The starting design is a 66-residue minibinder against 5-formyltetrahydrofolate cyclo-ligase from Aquirufa.

Target sequence: MKKAEIRKIVLAQRTQLAEKEFLERSQRVIETLTSLLTPGKTIASFKAIPHRNEISLDSLEGNFAFPRVTSAAEGTMEMVLAAEFANSDWGIPEPVGGTVVKPTDFDIVLLPLLTFDLNGNRVGYGKGFYDRYLALCRPDCLKIGISLFDPVDLIEEVESHDIPLDIAICPAKLYDFR

Starting binder: MLISLRDGPIEVLNPNANLFDPLTVRFPDGRVETYDQDELAKLKNPDGSDAFAAVLEALKENRRRQ

Predicted complex (target, then binder):
Amino acid sequence: MKKAEIRKIVLAQRTQLAEKEFLERSQRVIETLTSLLTPGKTIASFKAIPHRNEISLDSLEGNFAFPRVTSAAEGTMEMVLAAEFANSDWGIPEPVGGTVVKPTDFDIVLLPLLTFDLNGNRVGYGKGFYDRYLALCRPDCLKIGISLFDPVDLIEEVESHDIPLDIAICPAKLYDFR
Amino acid sequence: MLISLRDGPIEVLNPNANLFDPLTVRFPDGRVETYDQDELAKLKNPDGSDAFAAVLEALKENRRRQ
Repeated sequence: MKKAEIRKIVLAQRTQLAEKEFLERSQRVIETLTSLLTPGKTIASFKAIPHRNEISLDSLEGNFAFPRVTSAAEGTMEMVLAAEFANSDWGIPEPVGGTVVKPTDFDIVLLPLLTFDLNGNRVGYGKGFYDRYLALCRPDCLKIGISLFDPVDLIEEVESHDIPLDIAICPAKLYDFR
Repeated sequence: MLISLRDGPIEVLNPNANLFDPLTVRFPDGRVETYDQDELAKLKNPDGSDAFAAVLEALKENRRRQ
């Protein structure tokens, strides 16, 4: 199944998810993720975008940087340590001010997923923001995907510049692709 | 929201879409299509530029005025 088809299917499933089940699935993912996060790590996280039923990581403690788009046309972003957030001209929550973190300083990057496959390939929201960003990170940076749903068997159209996950967490379990 | 592209005008039916929302457009022939951002990026003018580049700027400008 191609990425565009998977996005349409999974976005529909996400929209249909009842609030109670969404919260239960989110809590299971957060509990598993919390067990992996060690103190003192520099972590690239994400803010829940105003789509229905995106997992919020706001309850987590740590040294977190958050994305700010630098070019929507090119699909580029920076990661920012910030205390304040506002909706940008792109309609998504972004840091206001703050300190830009070098990609090479991250120990962990948390990726919001629509889904993933059994080989650690992933489907996000499009435009390749995370593939471009991860290319700038250290090779040993831990790539953790966050999903509300079980994986699919296989994602088609995996390209040579696509960067797979190290770990994926869904409500049912943790997948380790290392 | 009506936007002039090289192949003619299109109408954006969800002009409040954020950067990651799918975009729904009506073409002059009445056809309605919904595109994700990867699908939009693949739509190129003959010179290799993004056919929908003006749409991203129009959406941004529309939001700034609200």

All structures here are predictions, and effects on binding are computed from them rather than measured.

A binder loop sets L19 and F20 against a largely hydrophobic target patch that includes W90, I92, Y125 and F129. To one side, binder D36 and D38 form salt bridges with target R7. To the other, the binder's second helix lays L56, K60, R63 and R64 along the target loop around D89 and W90. Each mutant is built from and compared with the best design so far, called the reference.

## Mutant 1

D21E lengthens a loop residue that grazes target H51. D38L removes a first-helix acid that bonds to target R7 and the K127 backbone, and R63S shortens a hydrogen-bond partner of the target D89 backbone. Applied to this binder, the set is predicted to be highly detrimental to binding. No reliable pose emerges, plausibly because polar anchors on both flanks are gone.

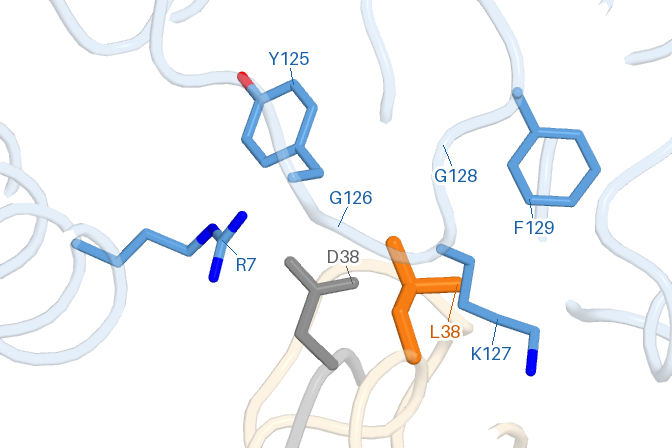
D38L overlaid on the reference pose, with the old side chain gray, the new one orange, and target residues including R7 and K127 blue. Throughout, dashed lines are the polar contacts of just the one model drawn; the text goes by what most predictions agree on, which may be fewer bonds.

## Mutant 2

N18M and P22W alter loop residues that rest on target G91 and I92, and on L11, respectively. R63T alters the helix contact with target D89. Predicted binding worsens sharply, and the complex cannot be modelled with confidence. Added loop bulk or the missing arginine could be responsible.

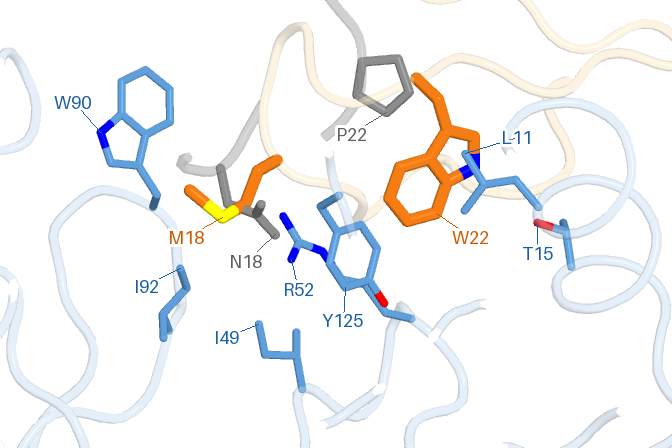
N18M and P22W near target L11, I49 and I92.

## Mutant 3

N18T and L19M change the loop beside target G91 and W90, where the leucine also meets V69, A72 and F129. D36E lengthens a partner of target R7. Together they greatly decrease predicted affinity, leaving the binder's placement uncertain. Charge is conserved, which suggests that side-chain shape matters at one or more of these sites.

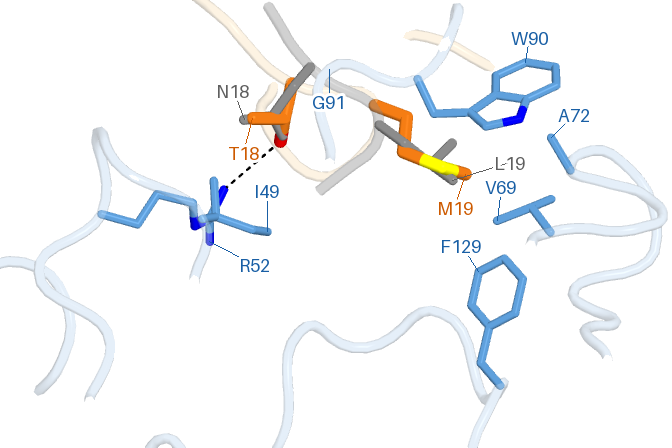
L19M and N18T near target V69, W90 and F129.

## Mutant 4

D36S and R63S put serines where the binder pairs with target R7 and the D89 backbone. The computed effect on binding is strongly negative. There is no dependable pose to inspect, but serine is uncharged and probably too short to maintain either interaction.

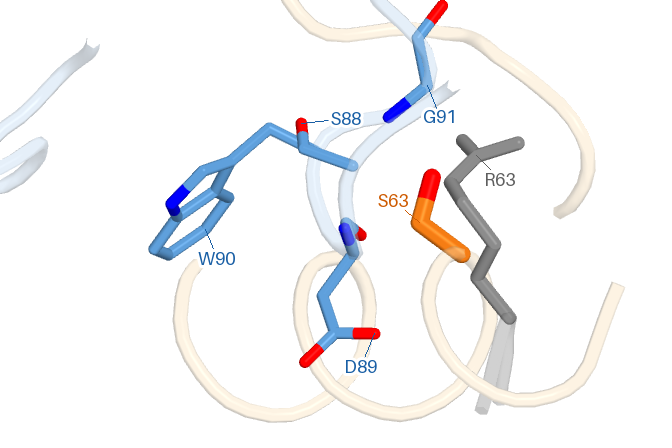
R63S overlaid on the reference pose beside target D89, W90 and G91.

## Mutant 5

L19Y, K60M and R63H replace residues that all touch target W90, the latter two also touching D89. The combination is predicted to be very harmful to binding, and no clear docking results. Tyrosine may be too large for the loop site, though the helix replacements could matter as much.

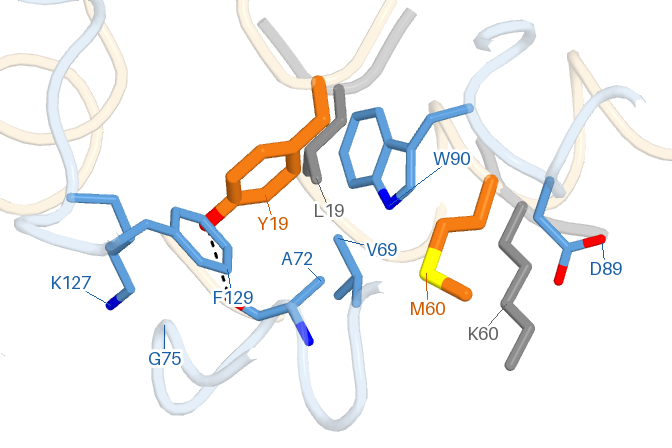
L19Y and K60M near target D89, W90 and F129.

## Mutant 6

L19I reshapes the loop residue on target W90, P22L replaces the proline on target L11, and K60A trims the lysine on target D89 and W90. Predicted binding improves, and this mutant becomes the reference.

Binder I19 keeps the backbone hydrogen bond to target W90 and trades V69 for I92. Binder L22 spans target K8 and L11, A60 still meets target D89, and binder T34 gains a backbone hydrogen bond to target K8. Fuller contact with the target's N-terminal helix may explain the gain, although no replacement is tested alone.

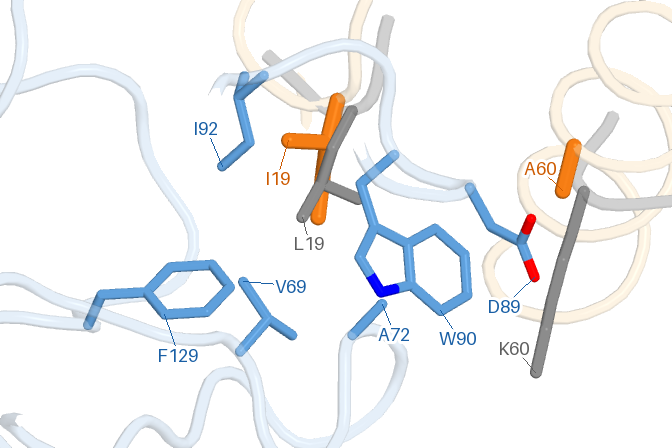
L19I and K60A near target D89, W90 and I92.

## Mutant 7

T34I changes the strand residue bonded to target K8. In the second helix, F52W enlarges the ring on target A73 and K127, and L56V shortens a residue now resting on target A72. These replacements increase predicted affinity and are carried forward.

Binder I34 keeps its backbone bond and also leans on target K8. Binder W52 retains the old ring's contacts and hydrogen-bonds to the target A72 backbone, while V56 meets target A72 and W90. The extra packing and the indole NH, a donor that phenylalanine lacks, may both contribute.

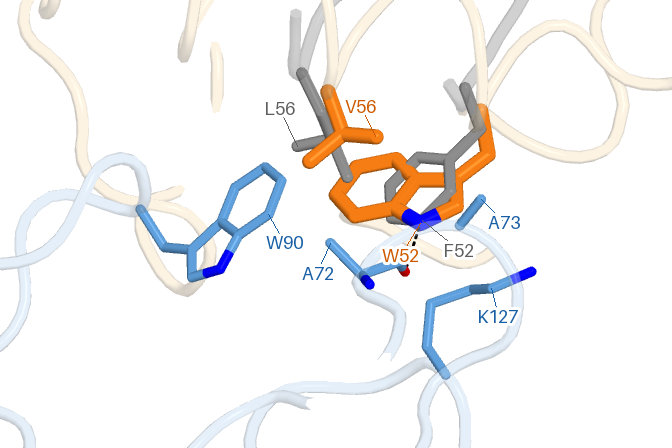
F52W and L56V near target A72, A73, W90 and K127.

## Mutant 8

N18R puts a positive charge beside target G91 and I92, and R63H replaces the arginine bonded to the target D89 backbone. The modelled effect on binding is negative, so the reference stands.

Binder R18 reaches target I49 but lies close to the like-charged R52, and binder H63 fails to keep the hydrogen bond. The pose shifts, taking binder L22 off target K8 and L11. Repulsion and the lost bond probably outweigh the new loop contacts.

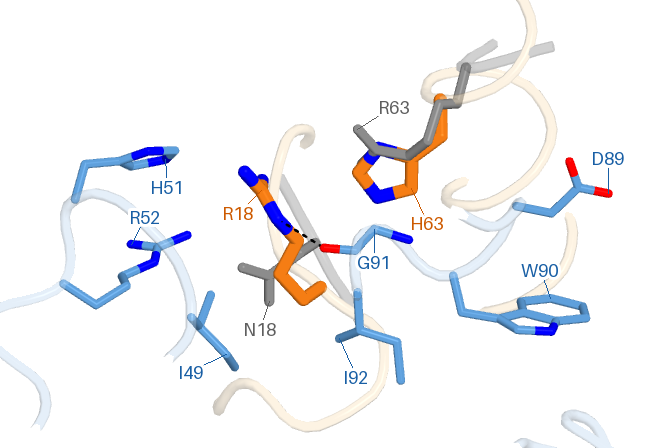
N18R and R63H near target I49, R52 and D89.

## Mutant 9

N18E places an acid against target G91 and I92, while A41W enlarges a first-helix residue that only brushes target K127. The pair is predicted to be severely detrimental to binding and yields no trustworthy pose. Glutamate might be expected to suit nearby target R52, so its extra length or the bulky tryptophan may be the obstacle.

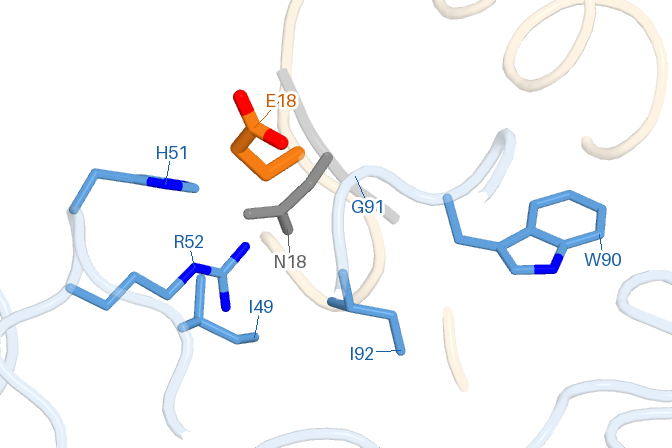
N18E near target R52, G91 and I92.

## Mutant 10

Y35K replaces a strand residue with no steady target contact, and Q37A shortens a first-helix residue lying on target G126 and K127. Computed binding improves, making this the new reference.

Binder K35 only skims target K8, and A37 stays on target K127. Elsewhere, binder D50 gains a salt bridge to target K127, and binder F20 and D38 regain target I49 and G126, respectively, while I19 leaves target I92. The new side chains explain little directly, but they may let their neighbors settle more favorably.

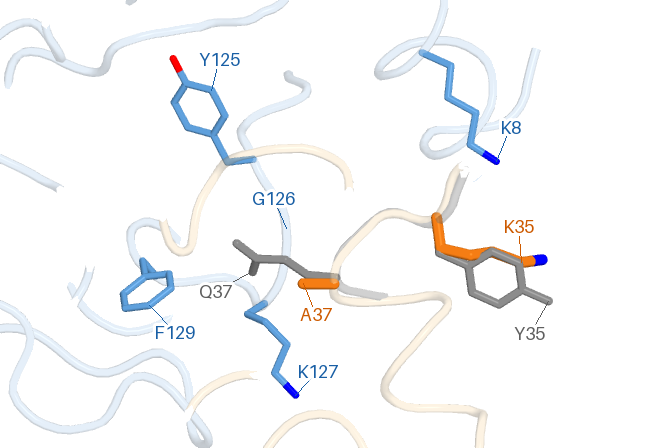
Q37A and Y35K near target K8, G126 and K127.

## Mutant 11

F20I removes the ring that sits among target I49, I92, Y125 and F129. E39Q neutralizes a first-helix acid paired with target K8. The changes markedly decrease predicted affinity, with no convincing pose. Isoleucine probably fills the hydrophobic site less well, and glutamine cannot keep the salt bridge.

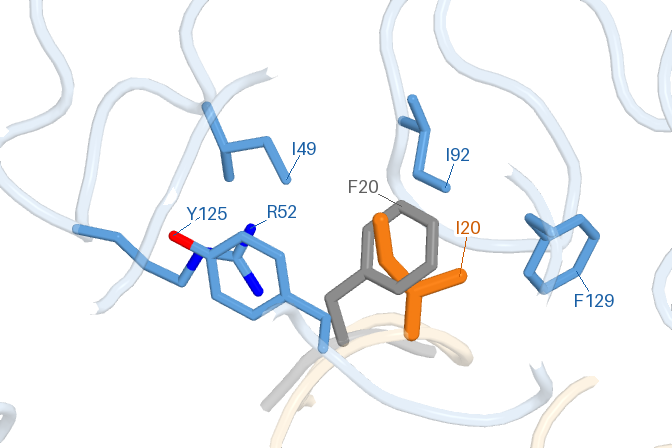
F20I among target I49, I92, Y125 and F129.

## Mutant 12

I19L restores leucine against target A72 and W90, D38K reverses the charge facing target R7, and R64Y removes a salt bridge to target D89. The predicted effect on binding is heavily negative, and the pose is unresolved. Because leucine is accommodated in the starting design, the disrupted charge pairs are the likelier cause.

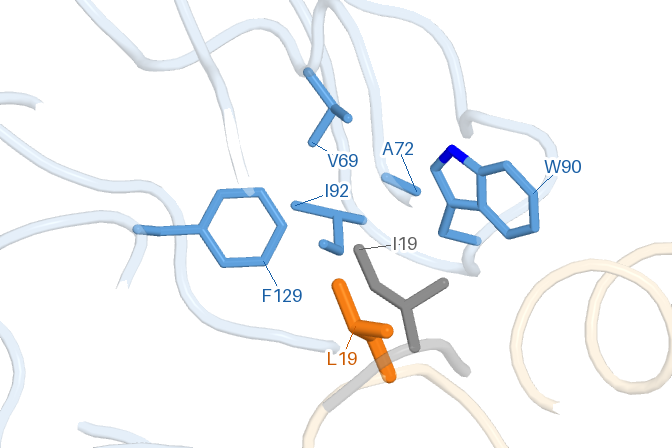
I19L near target A72, W90 and F129.

## Mutant 13

N18F brings a ring to the site on target G91 and I92, and A41E brings an acid to the fringe of target K127. Together they are predicted to be very unfavorable for binding.

Binder F18 contacts target I49, R52 and G91. Binder E41 forms a salt bridge with target K127, but binder D50 loses its own, and D38 and V56 lose some packing. The new bridge may merely displace an existing one, though the contacts do not fully explain so large a drop.

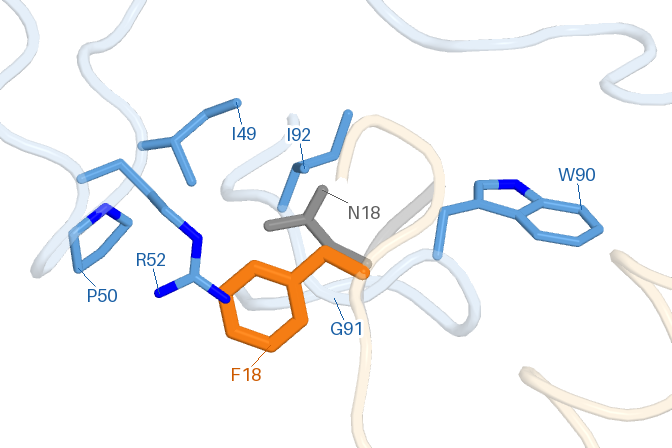
N18F near target I49, R52 and G91.

## Mutant 14

I34T and A60K restore the original residues beside target K8 and beside D89 and W90, respectively. W52K removes the ring touching target A72, A73 and K127. Modelled binding worsens greatly, with no well-defined complex. Lysine at binder position 52 likely sacrifices packing and may repel target K127.

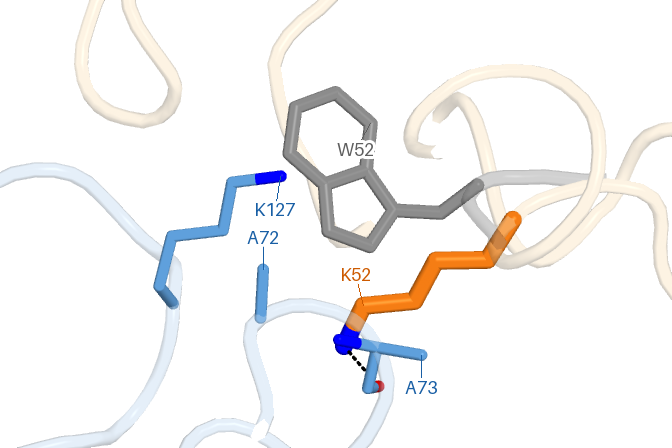
W52K near target A72, A73 and K127.

## Mutant 15

D36N neutralizes a partner of target R7, V56E puts a charge against target A72, A73 and W90, and E57K reverses one at the edge of W90. These replacements decrease predicted affinity substantially.

Binder N36 only grazes target R7 and K127, E56 retains just target A72, and K57 has no lasting contact. Binder I34 also loses its hydrogen bond to target K8. The missing salt bridge and an acid on a nonpolar surface are both plausible causes.

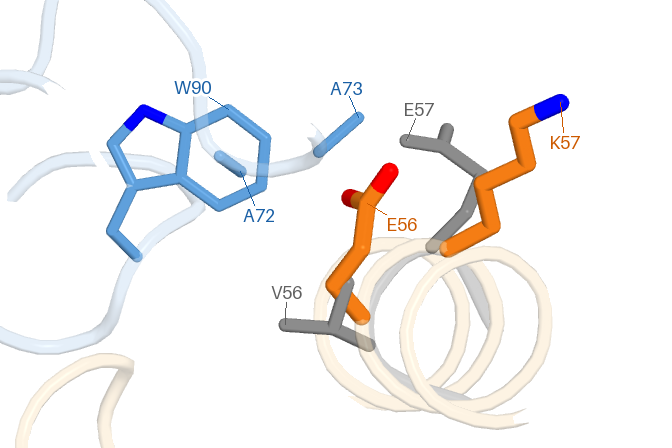
V56E and E57K near target A72, A73 and W90.

## Mutant 16

F20L and W52Q remove the rings facing target Y125 and K127, respectively, and D21V removes an acid now paired with target R52. The computed effect on binding is sharply negative. With no credible pose, the loss of aromatic packing and of the salt bridge remains only a likely explanation.

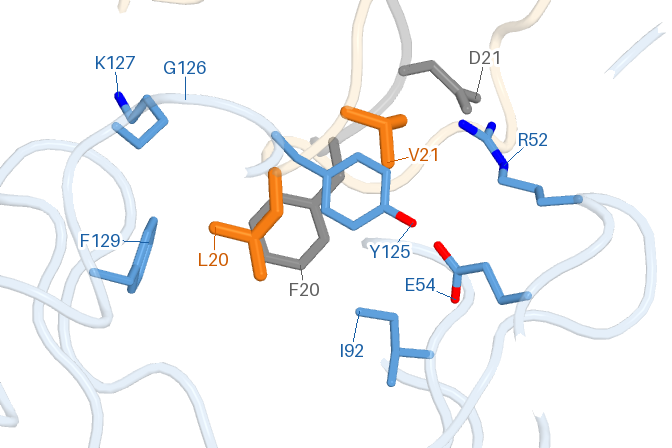
F20L and D21V near target R52, Y125 and F129.

## Mutant 17

I19L and A60K return the original residues beside target W90, while F20E places an acid among target I49, I92, Y125 and F129. The set is predicted to be highly damaging to binding, and the binder finds no secure placement. Burying a carboxylate in a hydrophobic site is probably the main cost.

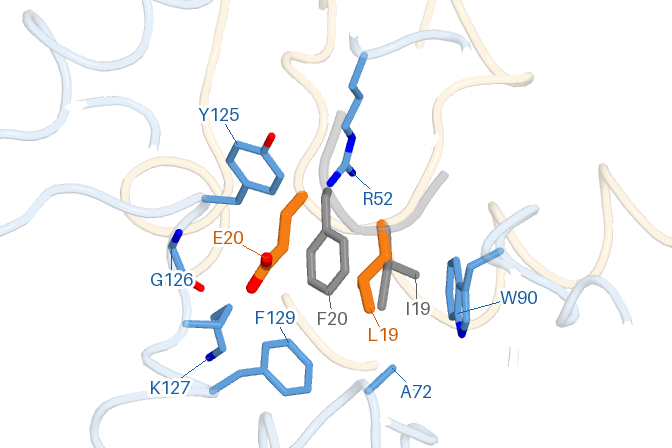
F20E and I19L near target W90, Y125 and F129.

## The resulting design

Mutant 10 is the best design overall and is predicted to bind far better than the start. It carries L19I, P22L, T34I, Y35K, Q37A, F52W, L56V and K60A.

Final binder: MLISLRDGPIEVLNPNANIFDLLTVRFPDGRVEIKDADELAKLKNPDGSDAWAAVVEALAENRRRQ

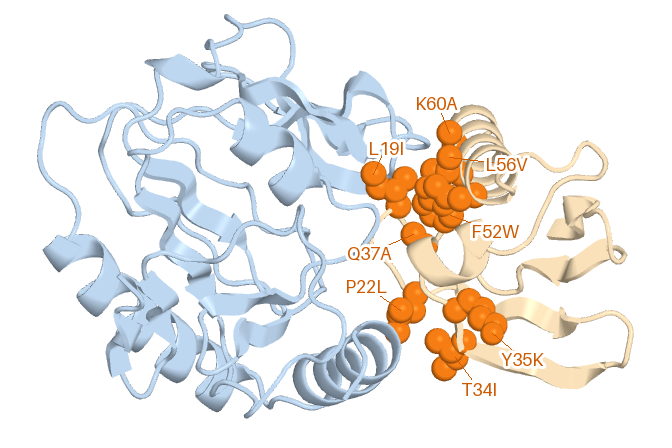
The final complex, with the target pale blue, the binder pale orange, and side chains that differ from the start as orange spheres.

## What the target wants

Replacements always come in groups here, so preferences at single positions are inferences. The predictions favor a hydrophobic binder loop, with I19 on target W90, aromatic F20 against target Y125 and F129, and L22 on target K8 and L11. Binder I34 adds packing on target K8. Along the binder's second helix, they favor tryptophan at 52 and compact nonpolar residues at 56 and 60.

Around this core they favor complementary charges. Binder D36 and D38 pair with target R7, E39 with target K8, D21 with target R52, and D50 with target K127, beside a small residue at binder position 37. Binder R63 and R64 hold target D89.

The predictions argue against removing these charges, giving up the rings at binder positions 20 and 52, or placing a charge at 20, 52 or 56. They also favor keeping binder N18, since every mutant that replaces it fares worse.